# Designing a Nanobody Against a Bacterial Nucleotidyltransferase Domain

The target is a polymerase nucleotidyl transferase domain-containing protein from Bacteria. Proteins with this fold typically transfer a nucleotide onto another molecule. The sequence used here may be one domain of the full protein.

Target sequence: MSELRARTEAELKTILDELVNNVQPIFGESLKKVILFGSYARGDFDAESDIDVMLLVNEDEAELNKYSDTLSDLLVLIDLKYDVLIADIVQDYSKFNKFINVLPFYQHVQNEGVVIYEQ

The binder is a nanobody, a single antibody domain that reaches its target mainly through three loops: CDR1, CDR2 and CDR3.

Starting nanobody: QVQLQESGGGLVQAGGSLRLSCAASGNIDGLRAMGWYRQAPGKEREFVAGILKSGLALYADSVKGRFTISRDNAKNTVYLQMNSLKPEDTAVYYCAVLVNRRNVGLGRHLYWGQGTQVTVSS

A model of the two together, with the target as the first chain:
């Protein structure tokens, strides 16, 4: 039980750096931005909080499914390695930008989010 | 909840080998990964090795080339073959399983067993 705890800022940076370094080869030049959001971005996280990330990928939404298995395997191994749960959302970059002022969820991600990678 | 039963620990001379095993049972729908952590006295728990249902494995740098993880999916059992053991491998080894149900409200934590002591004498 003493092993469960909220992640420090340094630990979070290590995990997110590993995430970014491993997703870049998956998406190549299509990966435009990675945004940390949710409780870790707001600073109100606890030991059971997910690490919420949005991956903005410059491909049509229909093309994004081809990455699902590879990304899922990567995230499960990172989750196991660091004893965390990464909750990812992969989104079409153009759609995010087009609807940022209309969709409340996109506004929340933009307003509270911390950009951890940007081309 | 998830029940984990480890076995295979013990005392061994440096350079020796041990094989750990761990069977998972209980509420294991959504089981994604199984693995091993270890904790030496006065130190934080550290990741040793993990394996997916597909057989894809990840190892800590300190054990690469010496330890091999494998799993029997039908028995929900994970194994850790530990070769070329060193005194610094001395620790309690914990079986770990990850239940990752992103779309369902099942627990998101790594579950651990009670641990098995591995002692490597010099």
């Amino acid at each position: 039980m003493s092993e469960l705890r909220a992640r420090t800022e340094a630990e979070l940076k290590t995990i997110l750096d590993e995430l970014v370094n491993n997703v870049q080869p998956i998406f190549g030049e299509s990966l435009k931005k990675v945004i940390l959001f949710g409780s870790y971005a707001r600073g109100d996280f606890d030991a059971e909080s997910d690490i919420d990330v949005m991956l903005l990928v410059n491909e049509d939404e229909a093309e994004l499914n081809k990455y699902s298995d590879t990304l899922s395997d990567l995230l499960v191994l990172i989750d196991l390695k660091y004893d965390v749960l990464i909750a990812d959302i992969v989104q079409d970059y153009s759609k995010f930008n087009k609807f940022i002022n209309v969709l409340p969820f996109y506004q929340h991600v933009q307003n509270e989010g911390v950009v951890i990678y940007e081309q | 909840q998830v029940q984990l039963q480890e076995s295979g620990g013990g005392l061994v001379q440096a350079g020796g080998s041990l094989r750990l095993s761990c069977a998972a049972s209980g509420n294991i729908d959504g089981l994604r990964a199984m693995g091993w952590y270890r904790q030496a006295p006065g130190k934080e728990r550290e990741f040793v090795a993990g394996i997916l249902k597909s057989g894809l494995a990840l190892y800590a740098d300190s054990v690469k080339g010496r330890f091999t993880i494998s799993r029997d999916n039908a028995k929900n059992t994970v194994y850790l073959q530990m070769n070329s053991l060193k005194p610094e491998d001395t620790a309690v080894y914990y079986c770990a399983v990850l239940v990752n149900r992103r779309n369902v409200g099942l627990g998101r934590h790594l579950y651990w067993g009670q641990g098995t002591q591995v002692t490597v004498s010099s």

Structures and outcomes alike are computed, not measured: each effect reported below is read from how a structure prediction model scores the interface. Residues are numbered sequentially along each chain, not by an antibody scheme.

The site is centered on a target helix running from about T70 to K81, followed by D83, V84 and L85, with E18 and N22 nearby on another helix. It is a mixed surface. L74, V76, L77, I78, L80 and L85 offer greasy patches, while D73, D79, D83 and E18 carry negative charge and K81 carries positive charge.

In the starting pose, CDR2 supplies three leucines: L52 lies against D73, V76 and L77, L56 against L77, and L58 against L77 and K81. In CDR1, R32 hydrogen-bonds to S72 and rests on V76. From the framework, Y37 bonds to the backbone of L80 and K81, and F47 covers the same two residues. In CDR3, R108 touches L85 and L110 touches D83.

## G50->S, L98->I and L110->G

The first design changed one CDR2 residue and two CDR3 residues of the nanobody. Together the swaps are predicted to be neutral, so the starting sequence remained the template.

G50 had only a marginal contact with the target's L80, and S50 added little beyond a similar brush with L77. L98 had been at the edge of V76, D79 and L80; I98 settled more firmly against L80. L110 had rested on D83, and G110, with no side chain to offer, lost that contact. The whole pose also shifted. A gain at one CDR3 position may have offset a loss at the other, but the three swaps can't be separated here.

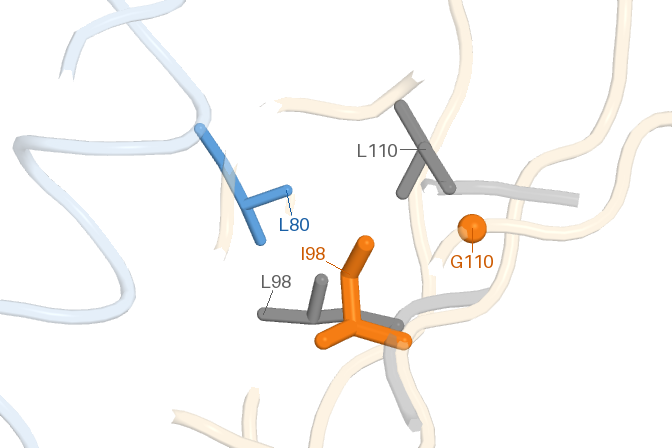
Close-up of L98->I and L110->G, with the old binder laid onto the new pose: old side chains in gray, new ones in orange and the target's L80 in blue. Throughout, dashed lines are the polar contacts of just the one model drawn; the text counts only contacts that most of the models share.

## G107->V

This design put a branched, greasy side chain on a CDR3 glycine. The calculation scored it about level with the template, which was kept.

G107 had no steady contact with the target, and neither did V107. The one change nearby was in the binder's R108, whose side chain picked up a hydrogen bond to the backbone of V84. A greasy side chain that meets no target surface has little to contribute, which probably explains the flat result.

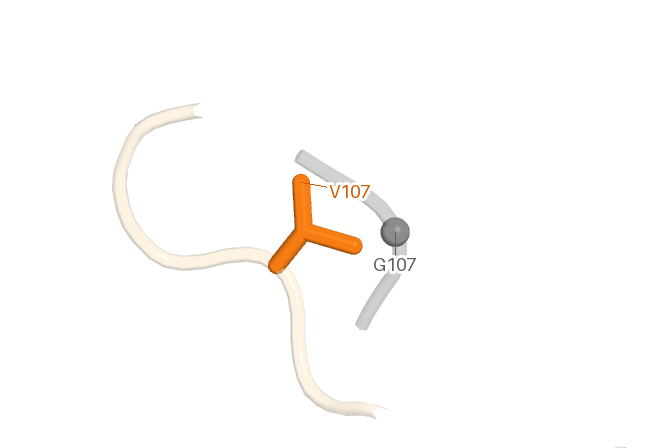
Close-up of G107->V, with no target residue close enough to be drawn.

## G30->N, L56->M and V99->L

Three swaps came together here, one in each CDR. The combination is predicted to be beneficial, and it became the new template.

Only position 56 touches the target. L56 lay against L77 and M56 does the same, trading one greasy side chain for a longer, more flexible one. N30 in CDR1 and L99 in CDR3 have no steady target contact, and neither did the residues they replaced. The contacts therefore don't explain the gain, and nothing here shows which swap was responsible.

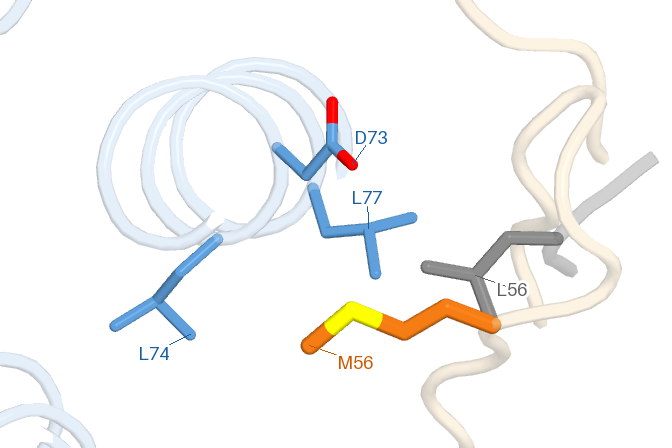
Close-up of L56->M beside the target's D73, L74 and L77.

## R101->D

This CDR3 swap reversed a charge, from positive to negative. It is strongly favored by the calculation, a large gain, and D101 was carried forward.

R101 had been resting on L85, while D101 has no steady contact with the target at all. The benefit appears elsewhere, in a shifted pose. The binder's L58 reached I78, the backbone of Y59 formed a hydrogen bond to K81, and D61 formed a salt bridge with K81. In exchange, Y37 gave up its bond to the backbone of K81, L110 left D83, and W112 left M1. The likeliest reading is an indirect effect: without the arginine, the nanobody could settle into a pose that uses K81 better.

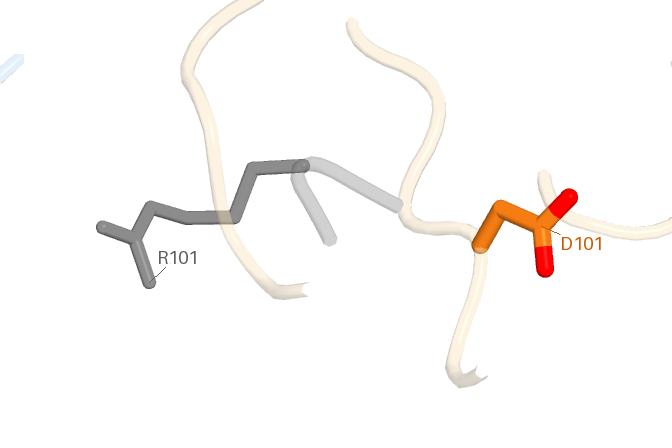
Close-up of R101->D, with the old binder laid onto the new pose and no target residue close enough to be drawn.

## G107->V, with D101 in place

The same glycine swap was then made in the shifted pose. This time it is predicted to be beneficial, and V107 joined the template.

G107 still had no steady contact before the change, but V107 now lay against L80 and D83. V104, also in CDR3, gained a contact with L85. The added greasy surface probably pays off here because it has L80 to cover, which it lacked in the earlier pose.

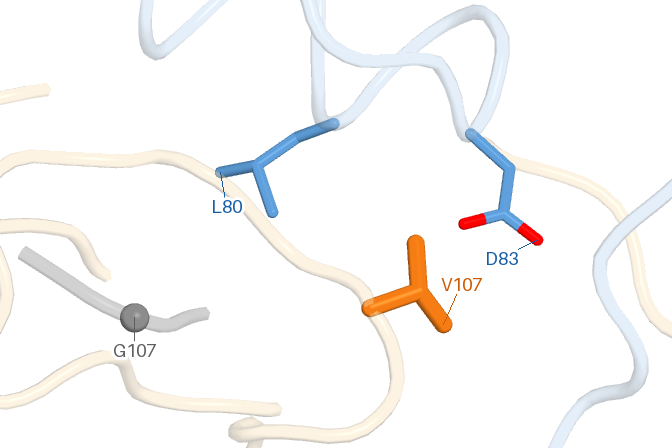
Close-up of G107->V beside the target's L80 and D83, with the old binder laid onto the new pose.

## L98->V

This swap shortened a greasy side chain at the base of CDR3. It is predicted to be strongly deleterious, and L98 was retained.

Judged by its own contacts, the change looks harmless: L98 had only grazed V76, while V98 rested on L80. But the pose shifted, M56 lost its contact with D73, and V104 lost L85. Valine is smaller than leucine, so the loop may have lost support it needed. Isoleucine, which matches leucine in size, was tolerated here in the first design, though in a different template and alongside other swaps.

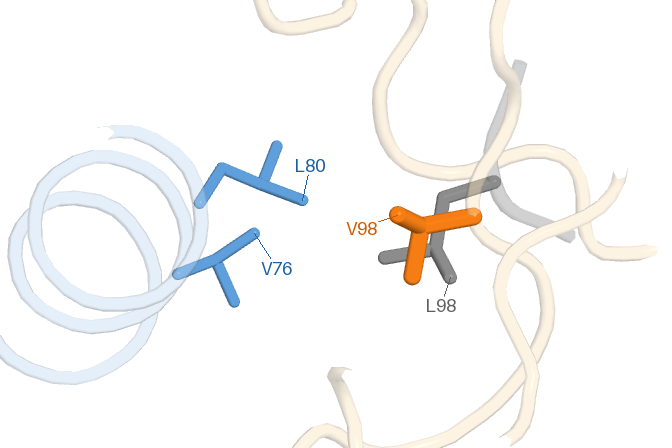
Close-up of L98->V beside the target's V76 and L80.

## V104->F

Here a small greasy residue in CDR3 became a large aromatic one. The calculation saw no real difference, and V104 stayed.

V104 lay against L85, and F104 did too. Both side chains are greasy and suit a leucine, and the extra bulk of phenylalanine brought no new steady contact.

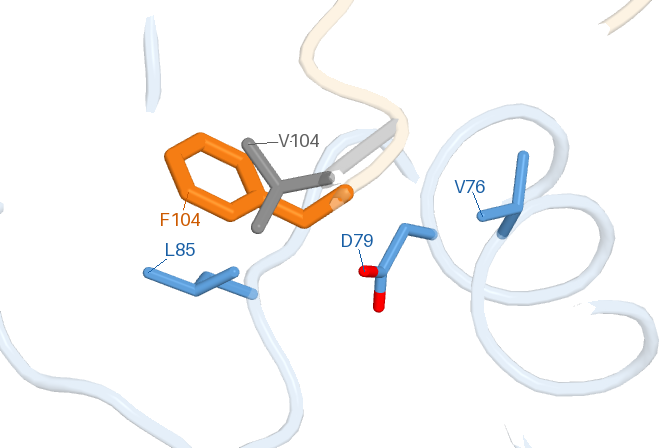
Close-up of V104->F beside the target's V76, D79 and L85.

## R32->H

This swap replaced the CDR1 arginine with a smaller ring that carries less positive charge. It is predicted to be neutral, so R32 stayed in the template.

R32 had a hydrogen bond to S72 and a salt bridge with D73. H32 lost both and rested on V76 instead. Contact with a greasy neighbor may have made up for the lost polar ones.

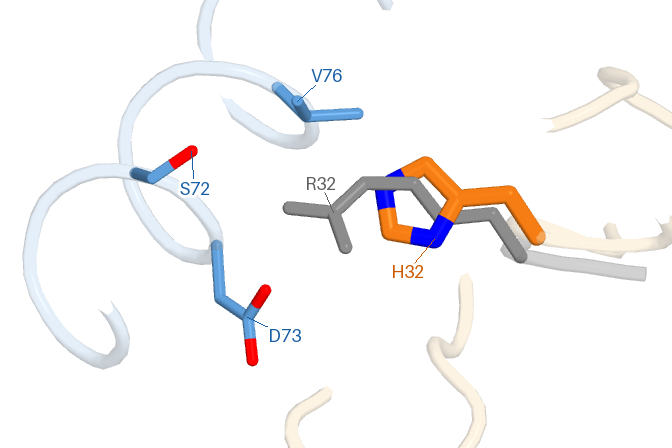
Close-up of R32->H beside the target's S72, D73 and V76.

## L58->I

This CDR2 swap moved the branch point of a side chain without changing its size. It came out neutral, and the template did not change.

L58 touched E18, L77, I78 and K81. I58 kept all of these except E18. Since E18 is charged, losing a greasy contact with it would not be expected to cost much.

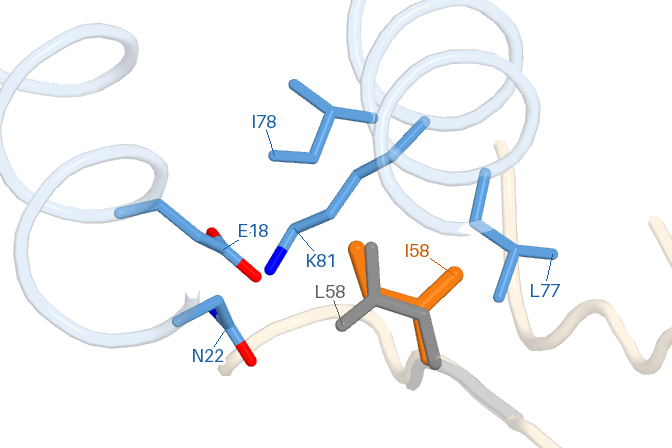
Close-up of L58->I beside the target's E18, N22, L77, I78 and K81.

## L52->V

Another CDR2 leucine was trimmed here, to valine. The swap is favored by the calculation, and V52 entered the template.

L52 lay against D73 and L77, and V52 kept both contacts. The one gain was next door, where the binder's R32 now also rested against D73. The smaller side chain may leave the arginine more room, but the contacts explain the improvement only in part.

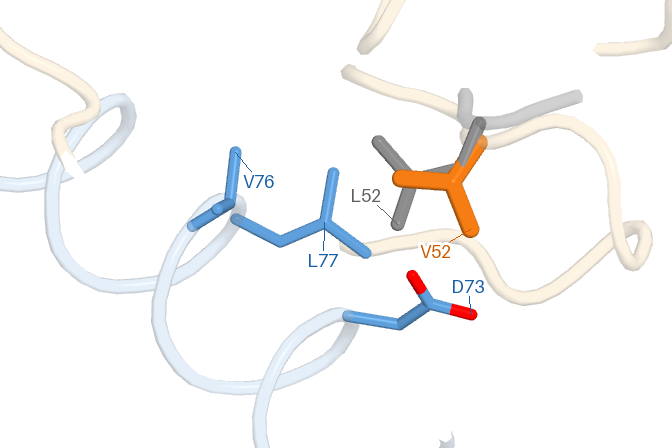
Close-up of L52->V beside the target's D73, V76 and L77.

## G50->S

The CDR2 glycine was changed to serine again, this time alone. The prediction was neutral, and G50 was kept.

G50 had a marginal contact with L77, and S50 had equally light ones with L77 and L80. A small polar side chain has little to offer two leucines.

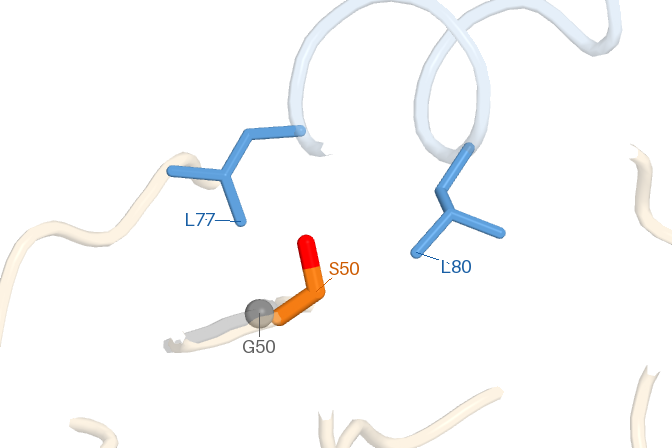
Close-up of G50->S beside the target's L77 and L80.

## R32->F

This design replaced the CDR1 arginine with a greasy aromatic residue. It scored about the same as the template, which kept its arginine.

R32 had by now built up hydrogen bonds to S72 and its backbone, a salt bridge with D73, and contacts with D73 and V76. F32 kept only the last two. In CDR3, V107 gained L80 while V104 lost L85. As with histidine, an aromatic ring resting on V76 seems able to stand in for the arginine's polar contacts.

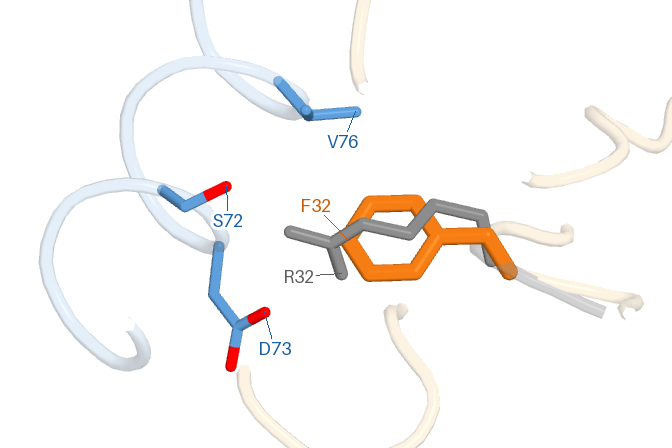
Close-up of R32->F beside the target's S72, D73 and V76.

## L106->P

This swap placed a rigid proline in the middle of CDR3. It too is predicted to be neutral, and L106 remained.

L106 rested on L85, whereas P106 moved to D79 and L80. Two hydrogen bonds made by the binder's backbone disappeared, one from G105 to the backbone of L80 and one from V107 to D83. The new contacts may have balanced those losses.

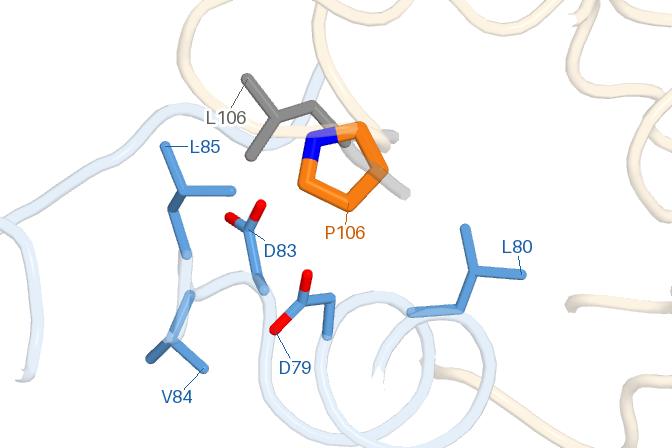
Close-up of L106->P beside the target's D79, L80, D83, V84 and L85.

## V52->N, M56->I and L58->N

This design changed three CDR2 contact residues at once, two of them from greasy to polar. The set is predicted to be deleterious, and the template was left as it was.

N52 gained a hydrogen bond to the backbone of D73 and kept L77, but lost its packing against D73. I56 held L74 and L77 without D73. L58 had covered E18, L77, I78 and K81, while N58 made only slight contact with L77 and K81. The pose shifted, and R32 lost its bond to the backbone of S72 and its packing against D73 and V76. New contacts from A33 and L98 to V76, and from Y37 to the backbone of K81, did not compensate. Polar side chains are a poor match for the leucines here, though the trio can't be split into separate effects.

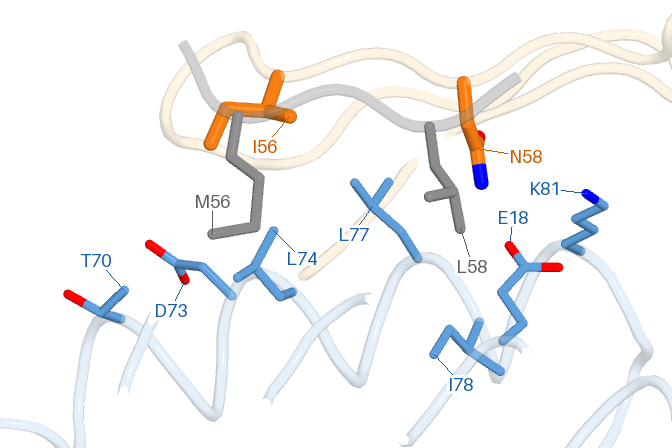
Close-up of M56->I and L58->N beside the target's E18, T70, D73, L74, L77, I78 and K81.

## Y59->K

This swap put a positively charged side chain at the end of CDR2. It is disfavored by the calculation, and Y59 stayed.

The backbone of Y59 had been hydrogen-bonded to K81, and K59 had no steady contact. In the shifted pose Y37 regained its bond to the backbone of K81, but R32 lost its salt bridge and packing with D73 and its bond to the backbone of S72. Bringing a second positive charge near K81 is a plausible cause.

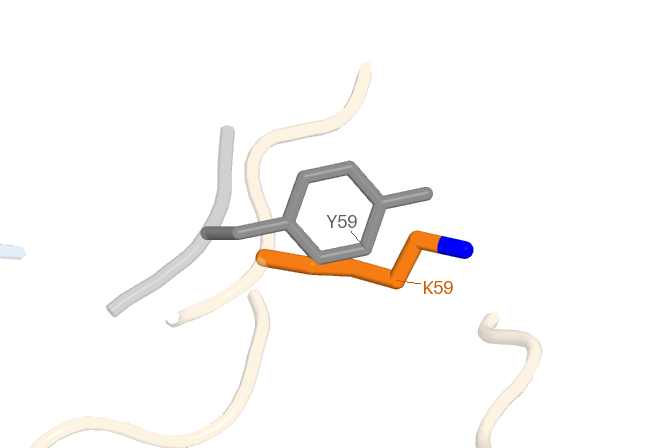
Close-up of Y59->K, with no target residue close enough to be drawn.

## The best design

The best design overall is the template that L52->V completed. It also carries N30, M56, L99, D101 and V107, and it is predicted to be far better than the starting nanobody.

Final nanobody: QVQLQESGGGLVQAGGSLRLSCAASGNIDNLRAMGWYRQAPGKEREFVAGIVKSGMALYADSVKGRFTISRDNAKNTVYLQMNSLKPEDTAVYYCAVLLNDRNVGLVRHLYWGQGTQVTVSS

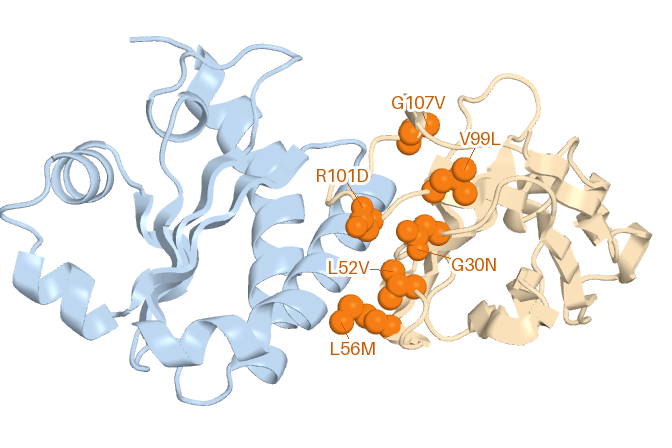
The whole final complex, with the target in pale blue, the binder in pale orange and the side chains that differ from the start as orange spheres.

## What this target wants from a binder

The predictions favor a greasy CDR2 face against the target's helix. Positions 52, 56 and 58 all meet L77. Valine at 52 was favored over leucine, and leucine and isoleucine were interchangeable at 58. Methionine at 56 arrived in a favorable trio, so its own share is unknown. Asparagine at 52 and 58 is best avoided, with the caution that it was tested only in a group.

K81 favors a negative partner, which D61 supplies, and lysine at 59 was disfavored. Position 32, facing S72, D73 and V76, was more forgiving: arginine, histidine and phenylalanine scored alike.

In CDR3, aspartate at 101 was much preferred to arginine, even though it touches nothing. Leucine at 98 should not be cut down to valine. Valine at 107 helped only once the pose let it reach L80 and D83. Near L85, position 104 accepted valine or phenylalanine, and 106 accepted leucine or proline.

The wider lesson is that a residue's own contacts did not always foretell its effect. The largest predicted changes, for better and for worse, came with a shift of the whole pose, so a swap is best judged by what it does to the entire interface.